# Mutational analysis of a minibinder against hemoglobin-like protein HbO

The target is the bacterial hemoglobin-like protein HbO.

Target sequence: MTQTPYDYIGEEKLHELVDVFYSHVSVHEELAPLFPADLSETARKQKQFLTQFLGGPMLYTEEHGHPMLRARHMPFVITPQQAENWLSCMKQAMDDVNLSGDIREYILERLTMTAHHMVNHP

Starting binder sequence: GRKIFREFEKELFKKEYKEFKKNKDKDEDFKEFIEFIKKYMEDADKFEKLLKKKDEDSLKKAAAYYMKYNYGFDLEYLKELAKDL

Co-folded model of the target and the binder:
């Protein structure tokens, strides 16, 4: 049976990662304005998406339908700098929760590709 | 890093391709998906042309666009995975 990234990181660590990530986003001067003031639903959806994205249960699609990441971000101005700011918050969260090694490198590589796919403005 | 999960990525694409084939002609959610990507995605015309061809190779390529739209995978990488189906 093929081991998934989700199997590697586990539910608890993934949820902690997401919660810590949004603690950094909430105080980031350039990112915070792109998000709702209350991040609880945002974090809930992100946990569902990342679970699915990493090979766990299809939690996001079951509740929300097709992820459609780029299309869902088109109403917002997403610059290359904002993609990098998002990734910086994620790297900080990974440090905070002691996520390291091959699983960290894989998740970061995948999210880097996804974040830059969202860019819609120079 | 990447090589440790290469088999996972192949299996993920196979799973998504199977669901894509099942849903593309009949699911109201898929019709909404098509309308949404046509509104926002520059390459939606290429995706639709592939869907109209109906042959297996064209459907595999269409599934690559589908995964790009949903997850942001690199399209050329997905096209390579599709050759192994």
């Amino acid at each position: 049976m093929t081991q998934t990234p989700y199997d590697y990181i586990g539910e608890e660590k993934l949820h902690e990662l997401v919660d810590v990530f949004y603690s950094h986003v909430s105080v980031h001067e350039e990112l915070a304005p792109l998000f709702p003031a209350d991040l609880s639903e945002t974090a809930r959806k992100q946990k569902q998406f990342l679970t699915q994205f990493l090979g766990g249960p299809m939690l996001y699609t079951e509740e929300h339908g097709h992820p459609m990441l780029r299309a869902r971000h088109m109403p917002f101005v997403i610059t290359p700098q904002q993609a990098e700011n998002w990734l910086s918050c994620m790297k900080q969260a990974m440090d905070d929760v002691n996520l390291s090694g091959d699983i960290r490198e894989y998740i970061l590589e995948r999210l880097t590709m996804t974040a830059h796919h969202m860019v819609n403005h120079p | 890093g990447r090589k440790i999960f290469r088999e996972f990525e192949k299996e993920l694409f196979k799973k998504e391709y199977k669901e894509f084939k099942k849903n593309k002609d009949k699911d109201e959610d898929f019709k909404e998906f098509i309308e949404f990507i046509k509104k926002y995605m520059e390459d939606a015309d290429k995706f639709e042309k592939l869907l109209k061809k109906k042959d297996e190779d064209s459907l595999k390529k269409a599934a690559a666009y589908y995964m790009k739209y949903n997850y942001g995978f690199d399209l050329e990488y997905l096209k390579e995975l599709a050759k192994d189906l």

All structures here, and the outcomes judged from their interfaces, are computed rather than measured.

1. With glutamine in place of Glu11 and asparagine in place of Gly72, the binder scores far below the starting design. Glu11, in helix 1, only grazes target Thr2, while the loop residue Gly72 lies near target Met113, Thr114 and His117. The variant cannot be placed reliably; the loop may need glycine's small size or flexibility.

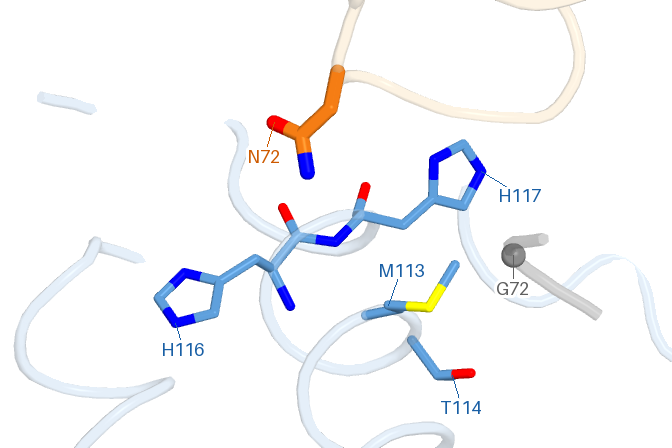
Asparagine (orange) in place of Gly72 (gray), overlaid on the earlier pose, with target Met113, Thr114 and His117 (blue). Here and below, any dashes link polar atoms that lie close in one sampled model; the text goes by what most predictions agree on, which may be fewer bonds.

2. Tyrosine in place of Glu9 and aspartate in place of Asn70 also score far below the start. Originally, Glu9 hydrogen-bonds to target Tyr106, and Asn70, in helix 4, to the backbone of target Met68. No dependable pose emerges. Aspartate lacks asparagine's hydrogen-bond donor, which could cost the backbone bond.

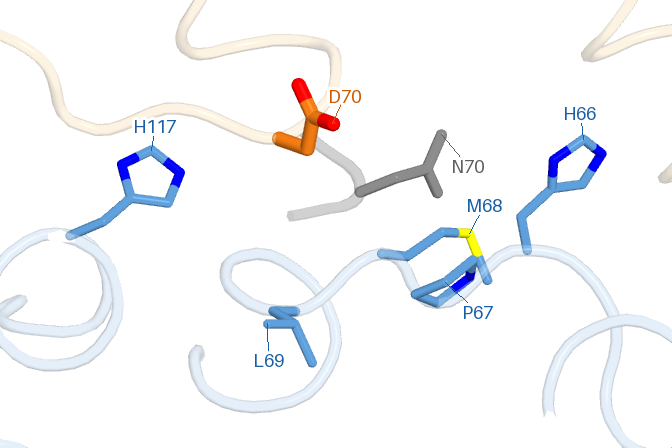
Aspartate in place of Asn70, overlaid on the earlier pose, with target Pro67 and Met68.

3. A variant with tyrosine in place of Asn70 and glutamate in place of Tyr71 falls far below the start. Tyr71 normally rests against target Phe49, Phe53 and Pro67 and hydrogen-bonds to target Gln52. The new arrangement is uncertain, but a carboxylate probably suits this largely nonpolar patch poorly.

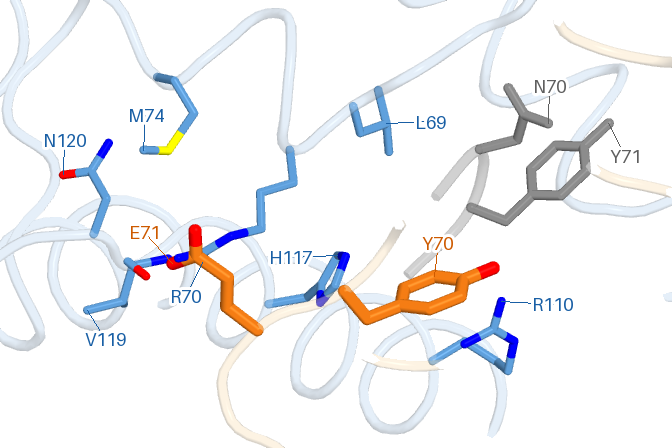
Tyrosine and glutamate in place of Asn70 and Tyr71, overlaid on the earlier pose, with target Leu69, Arg110 and His117.

4. Serine in place of Phe33 and threonine in place of Gly72 put the binder far below the start. Phe33, in helix 2, covers target His66 and Met68, which serine is probably too small to do. Threonine may also crowd the loop, although neither effect can be confirmed without a reliable pose.

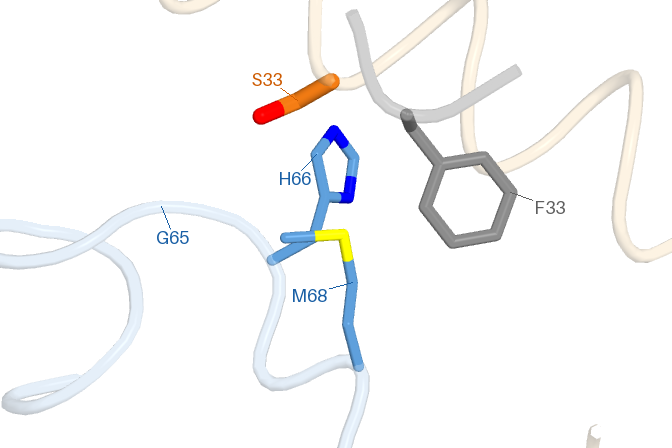
Serine in place of Phe33, overlaid on the earlier pose, with target Gly65, His66 and Met68.

5. Tyrosine in place of Glu9, now with isoleucine in place of Phe36, scores below the start. The Phe36 ring, in helix 2, lies against target Met68, Ala71 and Arg72. The variant's placement is doubtful; isoleucine may cover less of that surface, and tyrosine may disturb the bond to target Tyr106.

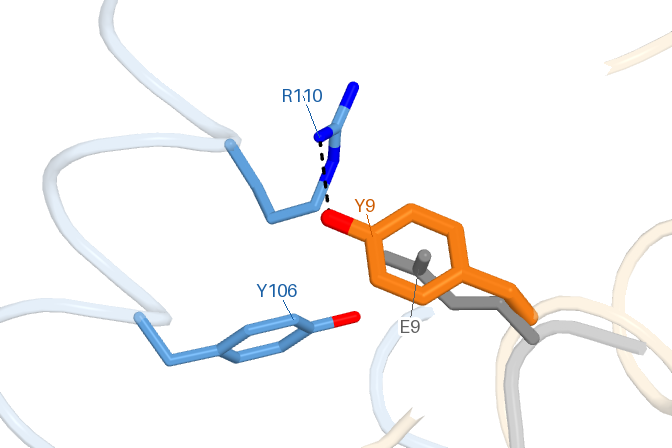
Tyrosine in place of Glu9, with target Tyr106 and Arg110.

6. Tryptophan in place of Phe5 and tyrosine in place of Phe73 score about level with the start, which remains the current lead. Trp5, in helix 1, retains target Thr4, Pro5, Tyr8, Ile103 and Tyr106 as partners, and loop residue Tyr73 still meets target Arg110. Binder Glu9 gains a salt bridge to that arginine without evident net benefit.

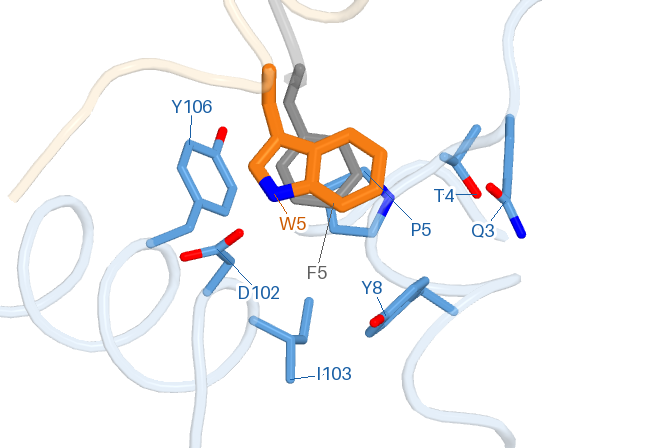
Tryptophan in place of Phe5, with target Pro5, Tyr8, Ile103 and Tyr106.

7. With lysine in place of Tyr40 and tyrosine in place of Phe73, the variant scores above the start and becomes the current lead. Tyr40, in helix 2, touches target Ala71 and Met74, whereas lysine's long, amine-tipped side chain hydrogen-bonds to the backbone of target His117 and Val119. Tyr73 adds a hydrogen bond to target Tyr106. Elsewhere, binder Glu32 gains a salt bridge with target Arg72, while binder Tyr69 loses its backbone bond to target Leu69. Neither mutation is tested alone.

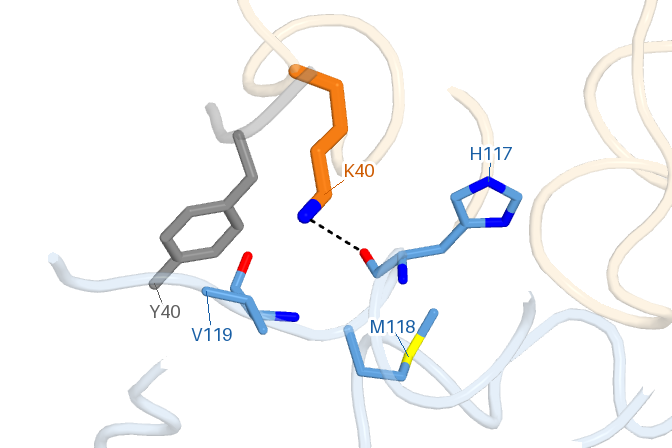
Lysine in place of Tyr40, with the old binder overlaid on the new pose, beside target His117, Met118 and Val119.

8. Isoleucine in place of Phe5 and aspartate in place of Tyr71 score far below the current lead. The mutations remove two rings, one from the patch around target Pro5 and Tyr106 and one from target Phe53. No trustworthy pose remains, plausibly because both nonpolar contacts suffer together.

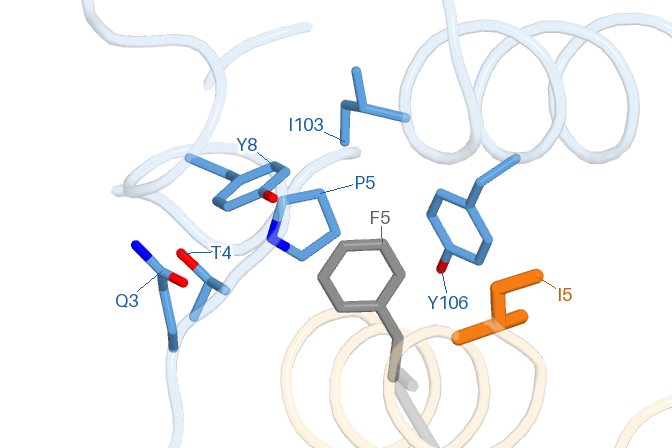
Isoleucine in place of Phe5, with target Pro5, Tyr8, Ile103 and Tyr106.

9. Pairing isoleucine in place of Leu12 with aspartate in place of Asn70 drops the binder far below the current lead. Leu12, in helix 1, has no consistent partner, and Asn70 now only brushes target Phe53 and Met68, so the contacts explain little. Both variants containing Asp70 lack a reliable pose, which casts suspicion on the aspartate.

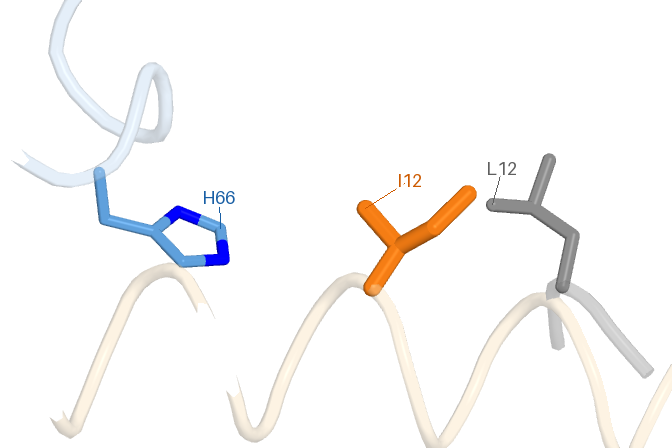
Isoleucine in place of Leu12, overlaid on the earlier pose, with target His66.

10. Isoleucine in place of Glu19 and tryptophan in place of Phe33 score below the current lead. Ile19, at a previously unengaged helix 1 position, skims target His66, and Trp33 keeps target Met68 while adding target Leu69. These extra contacts do not account for the decline.

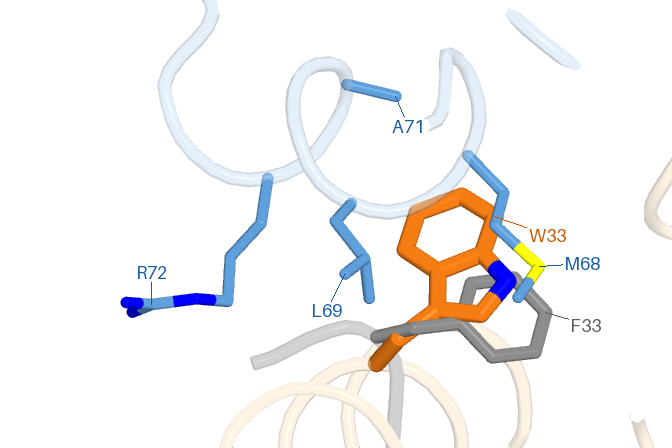
Tryptophan in place of Phe33, with target Met68, Leu69, Ala71 and Arg72.

11. The variant with tryptophan in place of Phe5 and phenylalanine in place of Glu16 comes in below the current lead. Trp5 loses contact with target Ile103, and binder Asp29 with target Leu69. Position 16, in helix 1, has no steady partner before or after, so its new ring may simply add exposed nonpolar surface.

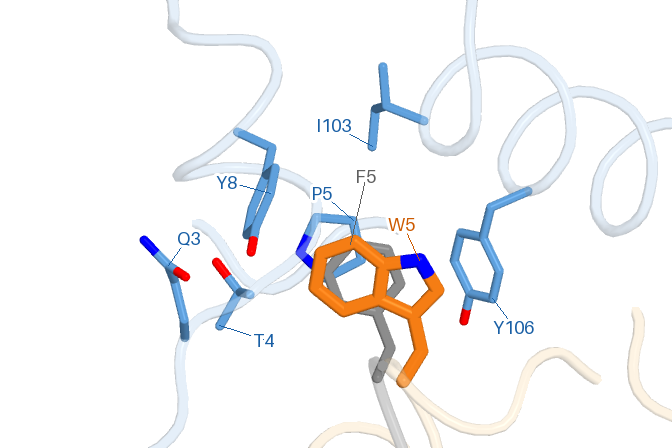
Tryptophan in place of Phe5, with target Thr4, Pro5, Ile103 and Tyr106.

12. Aspartate in place of Glu9 scores above the current lead and is carried forward. Both acids lie against target Tyr106 and hydrogen-bond to it, so the contacts leave the gain unexplained. The shorter side chain may give up less freedom in forming the same bond.

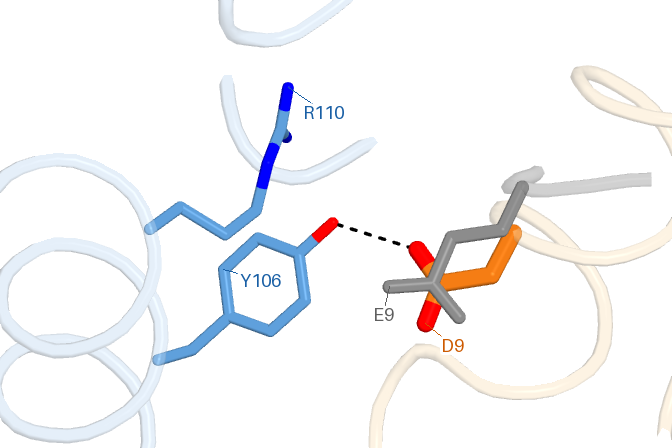
Aspartate in place of Glu9, with target Tyr106 and Arg110.

13. Isoleucine in place of Leu12 and arginine in place of Lys15 lift the binder above the current lead, and both are kept. Neither helix 1 position has a steady contact just beforehand. In a shifted pose, Ile12 settles against target Pro5, Leu54 and Tyr106. Arg15, with its several hydrogen-bond donors, engages the backbone of target Gln52, Gly55 and Gly56 and lies along target Met58. Binder Phe5 moves from target Thr4, Pro5 and Tyr8 to target Asp102 and Glu105. Either mutation, or both, could drive the gain.

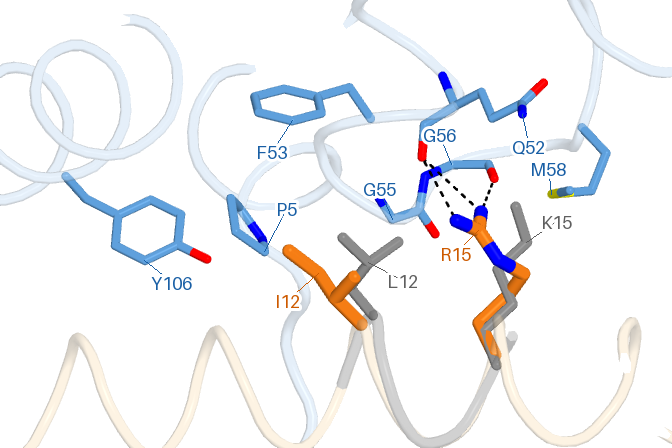
Isoleucine and arginine in place of Leu12 and Lys15, with the old binder overlaid on the new pose, beside target Pro5, Gln52, Gly55 and Tyr106.

14. Valine in place of Phe5 and methionine in place of Phe33 score below the current lead. Val5 keeps target Tyr106 but no longer reaches target Asp102 or Glu105. Met33 retains target His66 and trades target Leu69 for Met68. Losing two broad aromatic faces may explain the result.

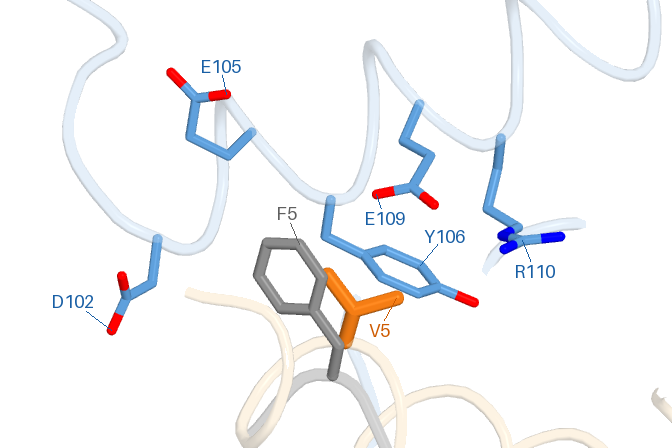
Valine in place of Phe5, with target Asp102, Glu105 and Tyr106.

15. With valine in place of Glu11 and threonine in place of Ile12, the binder scores far below the current lead. Glu11 now lies along target Thr2, Gln3 and Thr4, and Ile12 occupies the nonpolar patch around target Leu54. The variant has no settled placement; valine may lack the reach, and threonine's hydroxyl may be costly to bury.

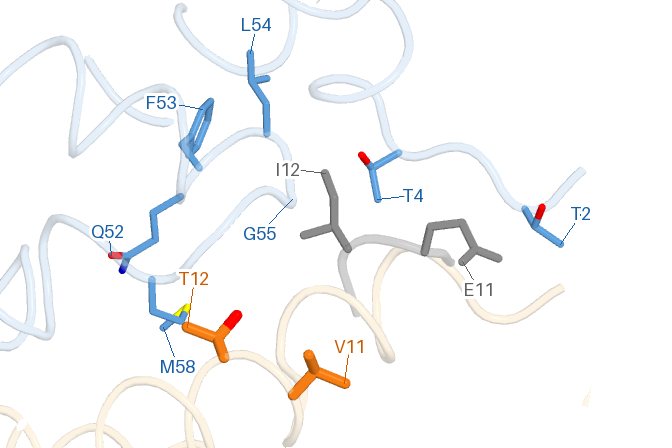
Valine and threonine in place of Glu11 and Ile12, overlaid on the earlier pose, with target Thr2, Thr4 and Leu54.

16. Phenylalanine in place of Ile12 and leucine in place of Ala44 score below the current lead. Phe12 exchanges target Pro5, Leu54 and Tyr106 for target Phe53, Gly55 and Arg110, while position 44, in helix 3, stays unengaged. Binder Asp9 loses a salt bridge to target Arg110, and binder Asn70 its contacts with target Pro67 and Met68. The ring may be too bulky for isoleucine's site.

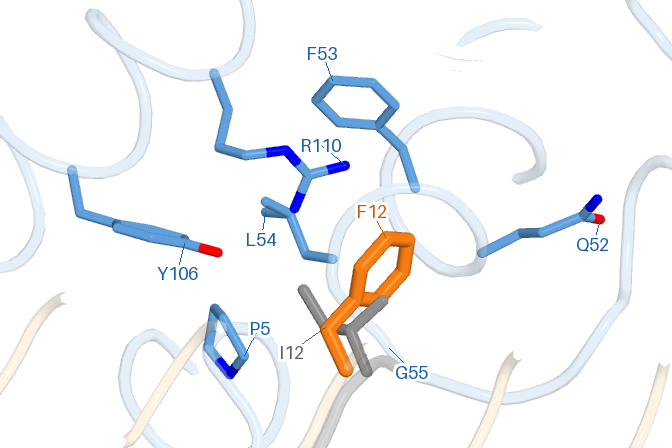
Phenylalanine in place of Ile12, with target Pro5, Phe53, Leu54 and Arg110.

Variant 13 is the best design overall, scoring far above the start with a confidently predicted interface. It carries the mutations to Asp9, Ile12, Arg15, Lys40 and Tyr73.

Final binder sequence: GRKIFREFDKEIFKREYKEFKKNKDKDEDFKEFIEFIKKKMEDADKFEKLLKKKDEDSLKKAAAYYMKYNYGYDLEYLKELAKDL

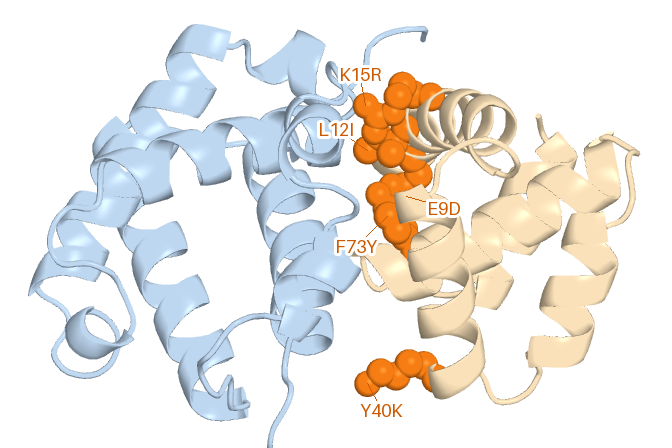
The final complex, with the target pale blue, the binder pale orange and the mutated side chains as orange spheres.

Against HbO, the predictions favor a first helix that presents nonpolar side chains around target Pro5 and Tyr106: aromatic Phe5 and Phe8, and branched Ile12. Beside them, they favor a short acid at binder position 9 for target Tyr106 and Arg110, and arginine at 15 for the backbone around target Gly55. Binder Phe33 and Phe36 together cover target His66, Leu69 and Arg72, with binder Glu32 pairing with that arginine. The binder's Asn70–Tyr73 segment supplies an amide for the backbone of target Met68, an aromatic ring for target Phe49 and Phe53, a glycine, and another ring for target Arg110. Binder Lys40 is retained but is not among the final contacts.

The predictions disfavor acids at binder positions 70 and 71, larger residues at 72, nonaromatic replacements at 5, 33 and 36, and polar or bulky residues at 12. Tryptophan at 5 or 33 shows no advantage. These cautions all come from paired mutations, so each position's share remains an inference.